Student: The target is a DUF2202 domain-containing protein from Myxococcia.

Target sequence: MNTTHFRMFGLILLGGLWFTVSACGSPGTLTQEVQEAMKEALLDEYKAEATYNKIIAKFGPTDPFSNIMGAETKHSTSLEKMYDTYQLTPPDNPYKDDDSSLPDFASVKEACEGGVQAEIANIAIYDRWLKMELPDNIKTVFTSLRDASRDKHLPAFQKCAK

Starting binder: SLAAILEALEQLAGQLTDAENAERFEEYAQLVFQNRGEKPTPEERAAFNQLAERYMKYMEENQ

Tutor: Every structure and binding outcome here comes from computation rather than experiment.

Student: Take A52→E/M59→I. Binder A52 rests on target I120, and M59 grazes target D127. Which is predicted to bind more tightly, this variant or the starting design, our template?

Tutor: The template, by far. The variant has no reliable pose. Burying a charge against I120 is probably costly, though either swap could be responsible.

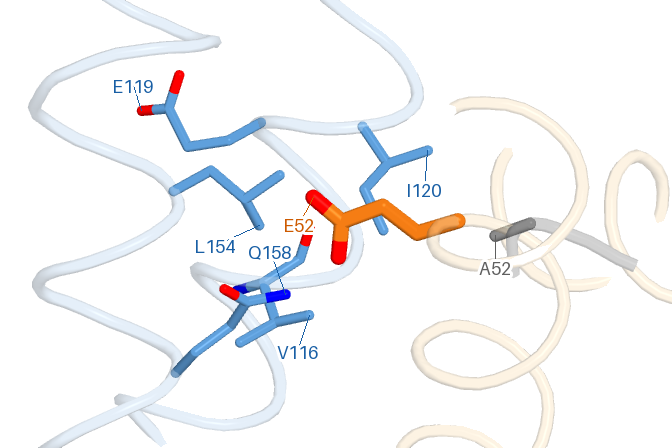
A52→E overlaid on the template's pose near target I120 and L154, with old side chains gray, new ones orange and target residues blue. Only one of the repeated predictions is pictured each time, with dashes for its possible hydrogen bonds; the text follows the consensus of the predictions, so the two can differ.

Student: Binder A29 sits against target A124 and I125, and F48 against Q117. Would A29→E/F48→Y be expected to raise or lower binding?

Tutor: Lower it sharply, with no convincing placement. Both swaps add polar groups at packed positions, which may cost favorable contacts with water.

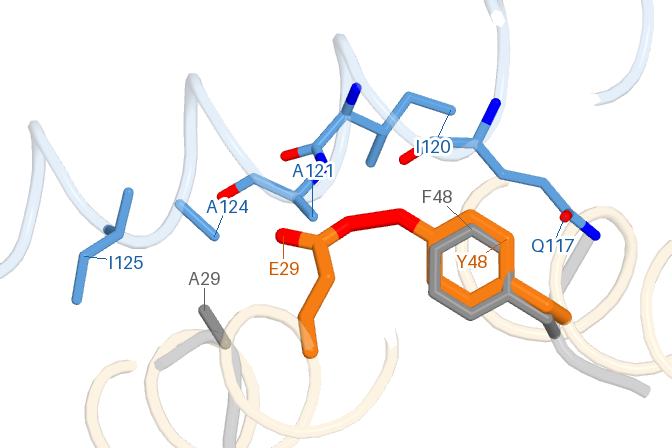
A29→E/F48→Y overlaid on the template's pose, with target Q117, A124 and I125.

Student: Binder F25 covers target I120 and A124, while G37 brushes P103. Would F25→Y/G37→R bind weaker or stronger in the model?

Tutor: Much weaker, and its pose is uncertain. The hydroxyl may suit that nonpolar patch poorly, or the loop may need glycine's flexibility.

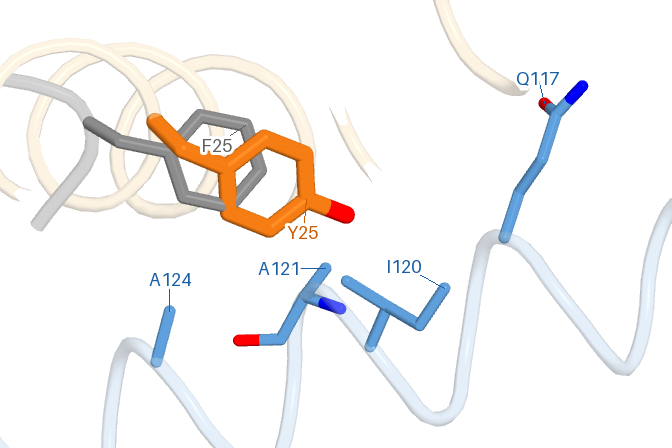
F25→Y beside target I120 and A124.

Student: Consider A29→F/F33→M. Binder A29 meets target A124 and I125; F33 meets D44, A121, N122 and I125. Which is predicted to bind better, variant or template?

Tutor: The template, by a wide margin. No dependable pose emerges. A ring may not fit where alanine sits, but the swaps aren't separated here.

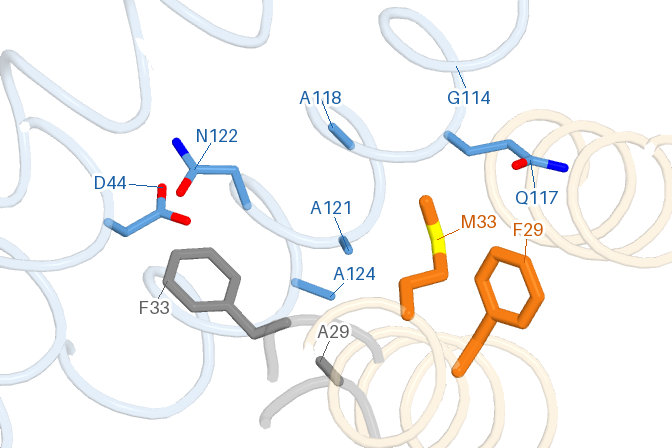
A29→F/F33→M overlaid on the template's pose, with target D44, A121 and A124.

Student: Would F25→Q alone, replacing the ring on target I120 and A124, raise or lower predicted binding?

Tutor: Lower it greatly, leaving no trustworthy pose. Together with the tyrosine variant, this suggests the patch wants a wholly nonpolar partner.

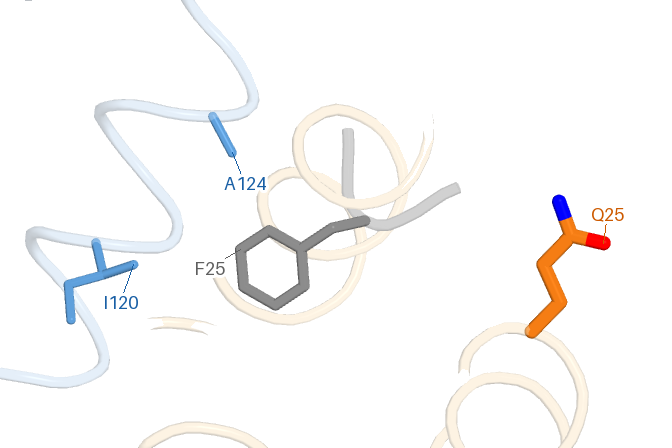
F25→Q overlaid on the template's pose, with target I120 and A124.

Student: A29→L enlarges the side chain facing target A124 and I125. Is modelled binding weaker or stronger?

Tutor: Far weaker, with no settled placement. Leucine is nonpolar too, so size is the likely problem: the helices seem to pack too closely for it.

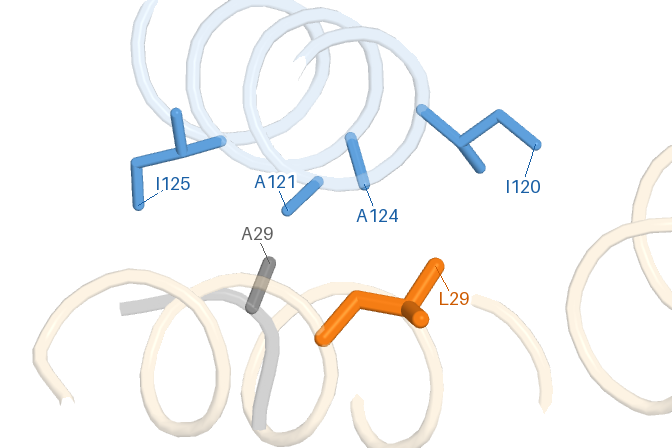
A29→L overlaid on the template's pose, with target A121, A124 and I125.

Student: F33→Y adds a hydroxyl to the ring against target D44, A121, N122 and I125. Which is predicted to bind more tightly?

Tutor: Neither; they look equivalent, so the template stays. Y33 keeps those contacts and hydrogen-bonds to N122, while binder E26 gains contact with target D127. The new bond may just repay the hydroxyl's lost water.

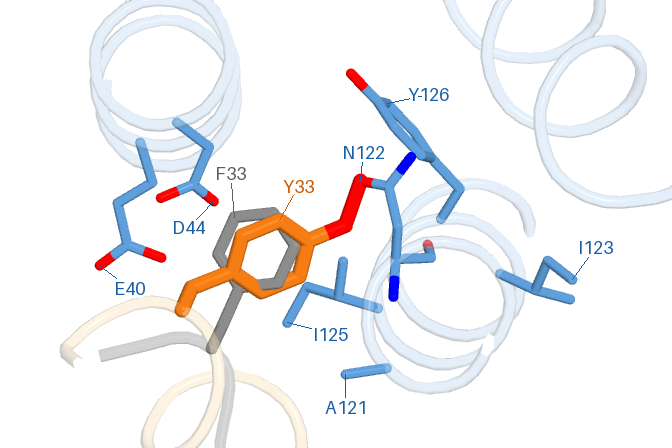
F33→Y among target D44, A121, N122 and I125.

Student: Binder Q63 hardly reaches target R150. Would Q63→R be expected to raise or lower binding?

Tutor: Likely neither, and it isn't kept. R63 lies against R150, but bringing like charges together may cancel any packing benefit.

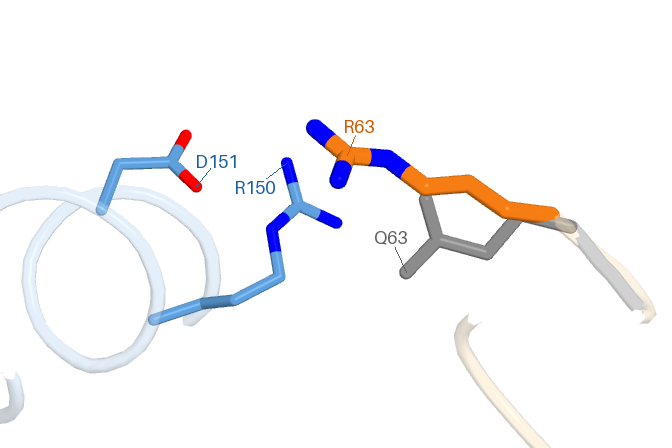
Q63→R near target R150 and D151.

Student: A52→F/M59→F replaces the alanine on target I120 and the methionine skimming D127. Weaker or stronger, by prediction?

Tutor: Much weaker, without a credible pose. Both replacements of binder A52 are larger, which hints at crowding, though M59 changes each time too.

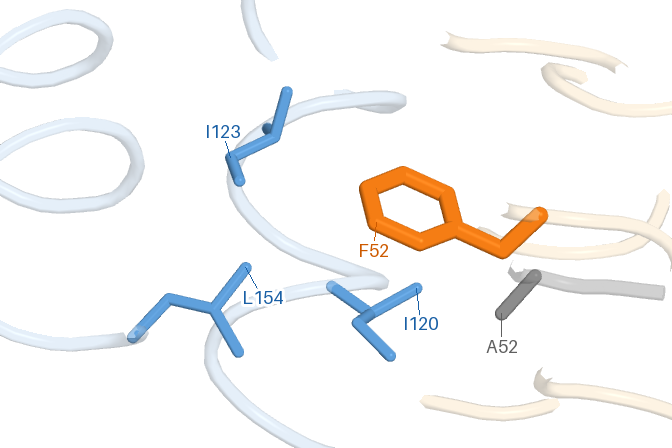
A52→F near target I120, I123 and L154.

Student: Binder M56 lies on target I120 and I123. Between M56→F and the template, which has tighter predicted binding?

Tutor: The variant, which becomes the template. F56 keeps both contacts and reaches target L154, probably covering this hydrophobic patch more fully. Elsewhere, binder A29 gains target A121, F33 gains W129, and R36 hydrogen-bonds to the backbone of A118.

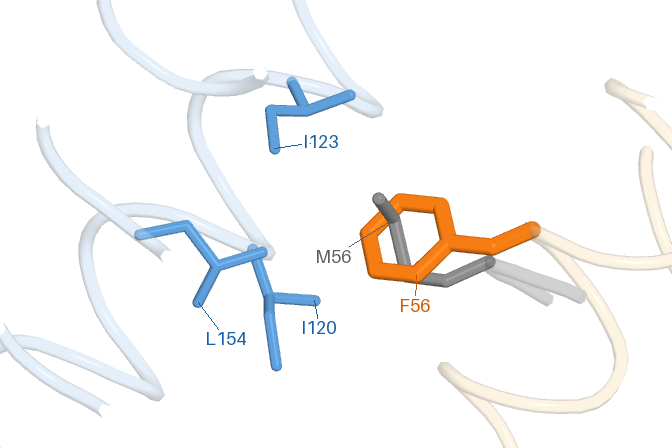
M56→F with target I120, I123 and L154.

Student: Binder E26 touches target A124 and R128 and forms a salt bridge with K131, near D127. F33 now contacts E40, D44, N122, I125 and W129. Would E26→K/F33→Y raise or lower expected binding?

Tutor: Lower it steeply, with no reliable pose. F33→Y was neutral on the earlier template, so suspicion falls on the lysine, which would face the positive R128 and K131.

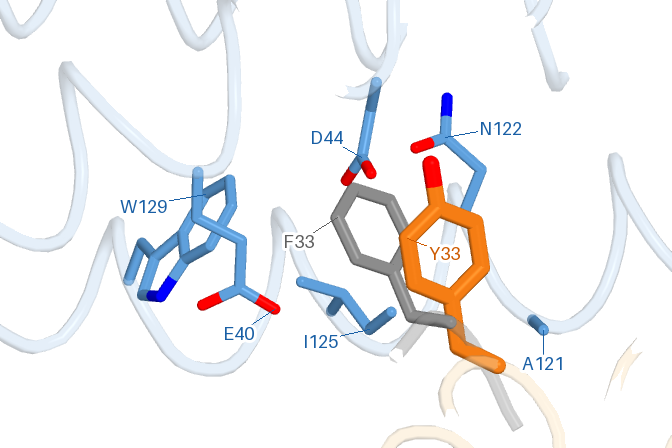
F33→Y among target E40, D44, N122 and W129.

Student: Binder F48 leans on target Q117 and I120. Would F48→Y alone be modelled as weaker or stronger?

Tutor: Far weaker, and no clear pose forms. A hydroxyl is the only addition, so the site probably lacks room or a partner for it.

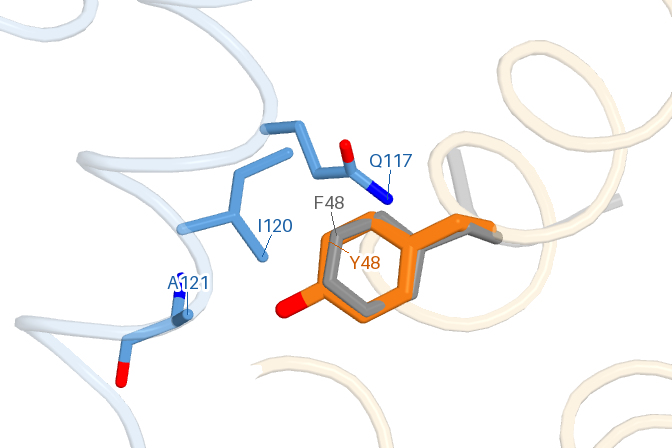
F48→Y overlaid on the template's pose, with target Q117, I120 and A121.

Student: Binder R36 forms a salt bridge with target D44, rests on A118, and hydrogen-bonds to its backbone and to N122. Which is predicted to bind better, R36→L or the template?

Tutor: The variant, and it is carried forward. L36 sits on target Q117 and A118. Binder Q30 gains target E40, while F33 trades E40, N122 and W129 for A118 and A121. Nonpolar packing may be worth more here than polar bonds that compete with water.

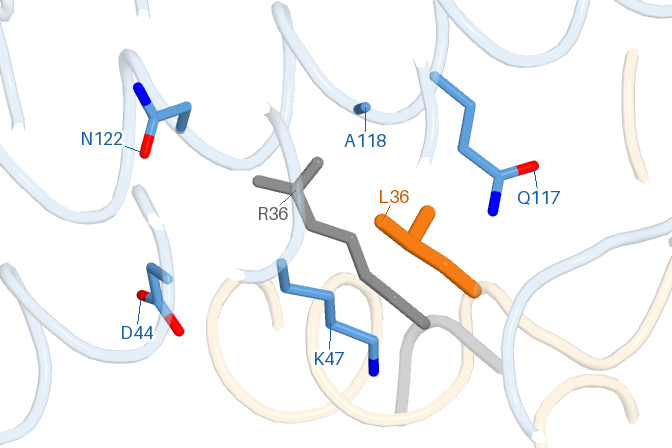
R36→L near target D44, Q117 and A118.

Student: Binder R45 lies along target E113, with a salt bridge and a hydrogen bond to its backbone. Would R45→K raise or lower predicted binding?

Tutor: Lower it. K45 keeps the salt bridge but loses the packing and backbone bond. Arginine's broad, flat tip apparently supplies more than charge.

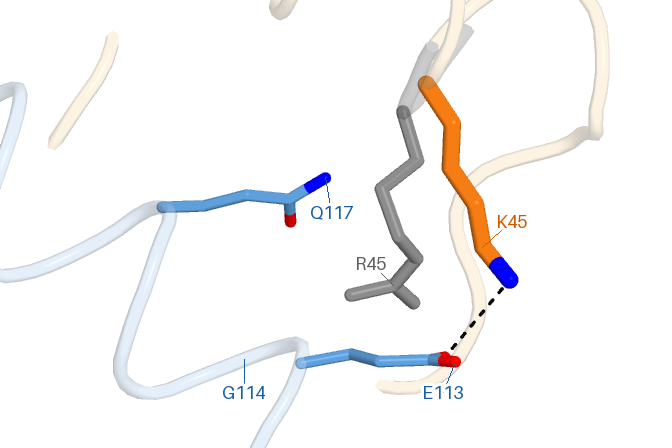
R45→K beside target E113 and Q117.

Student: Binder A29 now faces target A121 and A124. F33 touches D44, K47, A118, A121 and I125, with a backbone hydrogen bond to K47. Is A29→Q/F33→M expected to bind weaker or stronger?

Tutor: Much weaker, with no convincing placement. This fits crowding at position 29, as with leucine, though methionine's part is unknown.

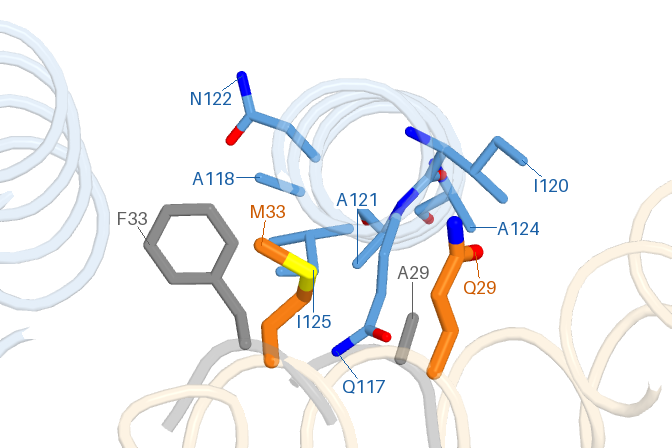
A29→Q/F33→M overlaid on the template's pose, with target A118, A121 and A124.

Student: In N21→L/F33→Q, binder N21 has no lasting target contact, and F33 has those just described. Which has tighter predicted binding, variant or template?

Tutor: The variant, which becomes the template. L21 still makes no lasting contact. Q33 keeps target D44, I125 and the backbone bond to K47, while binder L36 loses Q117. The contacts don't explain the gain. Glutamine may suit the charged surroundings, or leucine may stabilize the binder's helix.

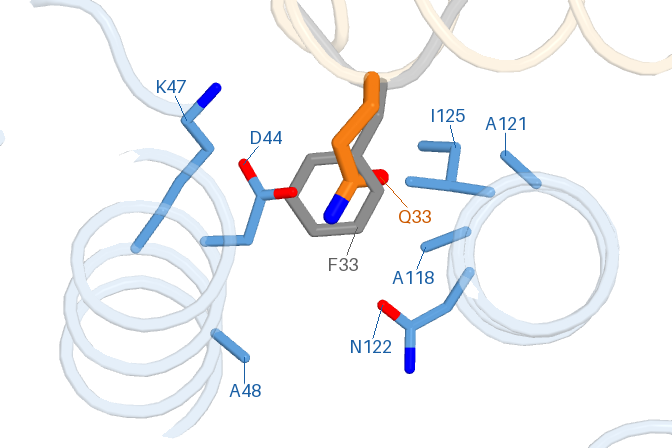
F33→Q among target D44, K47 and I125.

Student: Binder E26 still touches target A124 and R128 and pairs with K131, and Q63 grazes R150. Would E26→P/Q63→K be expected to raise or lower binding?

Tutor: Lower it greatly. P26 keeps the packing but loses the salt bridge, and K63 makes no stable contact. Binder Q30 loses target E40, V32 loses A121, and K39 loses its bond to the D104 backbone. Proline probably also disturbs the helix, though its effect isn't isolated.

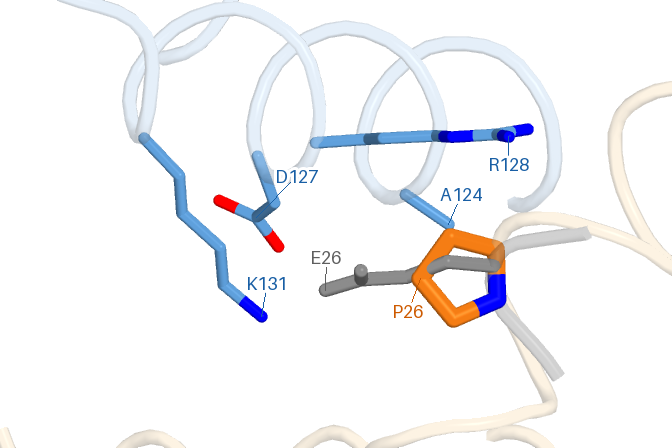
E26→P near target A124, R128 and K131.

Student: Which design comes out best overall?

Tutor: The one carrying N21→L/F33→Q/R36→L/M56→F. It is predicted to bind far better than the start, with a confidently modelled interface.

Final binder: SLAAILEALEQLAGQLTDAELAERFEEYAQLVQQNLGEKPTPEERAAFNQLAERYFKYMEENQ

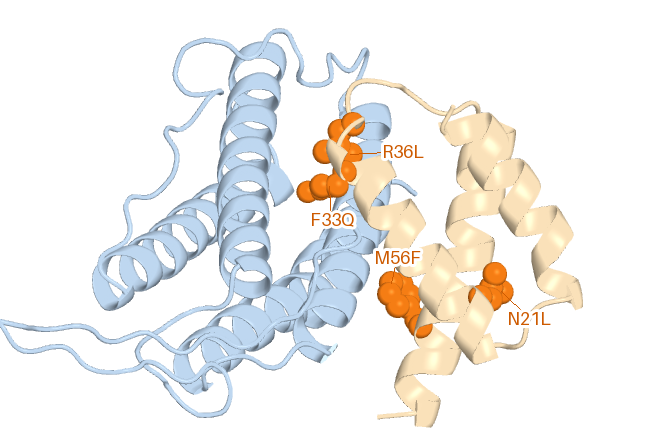
The final complex, with the target pale blue, the binder pale orange and side chains that differ from the start as orange spheres.

Student: What does this target want from a binder?

Tutor: The predictions favor nonpolar cover for the target helix bearing I120, A121, I123 and A124. That means phenylalanine at binder positions 25, 48 and 56, the last also reaching target L154, and leucine at 36 against A118. Alanine is favored at 29 and probably at 52, where space seems tight.

Around that core, they favor binder R45 against target E113 and, less certainly, E26 against K131. Binder K39 also pairs with target E110, and Q30 and Y55 hydrogen-bond to E40 and D127, though these positions are untested. Position 33 accepts glutamine, at least alongside L21.

They disfavor bulk at 29, polar groups at 25 and 48, lysine at 45, and probably lysine or proline at 26.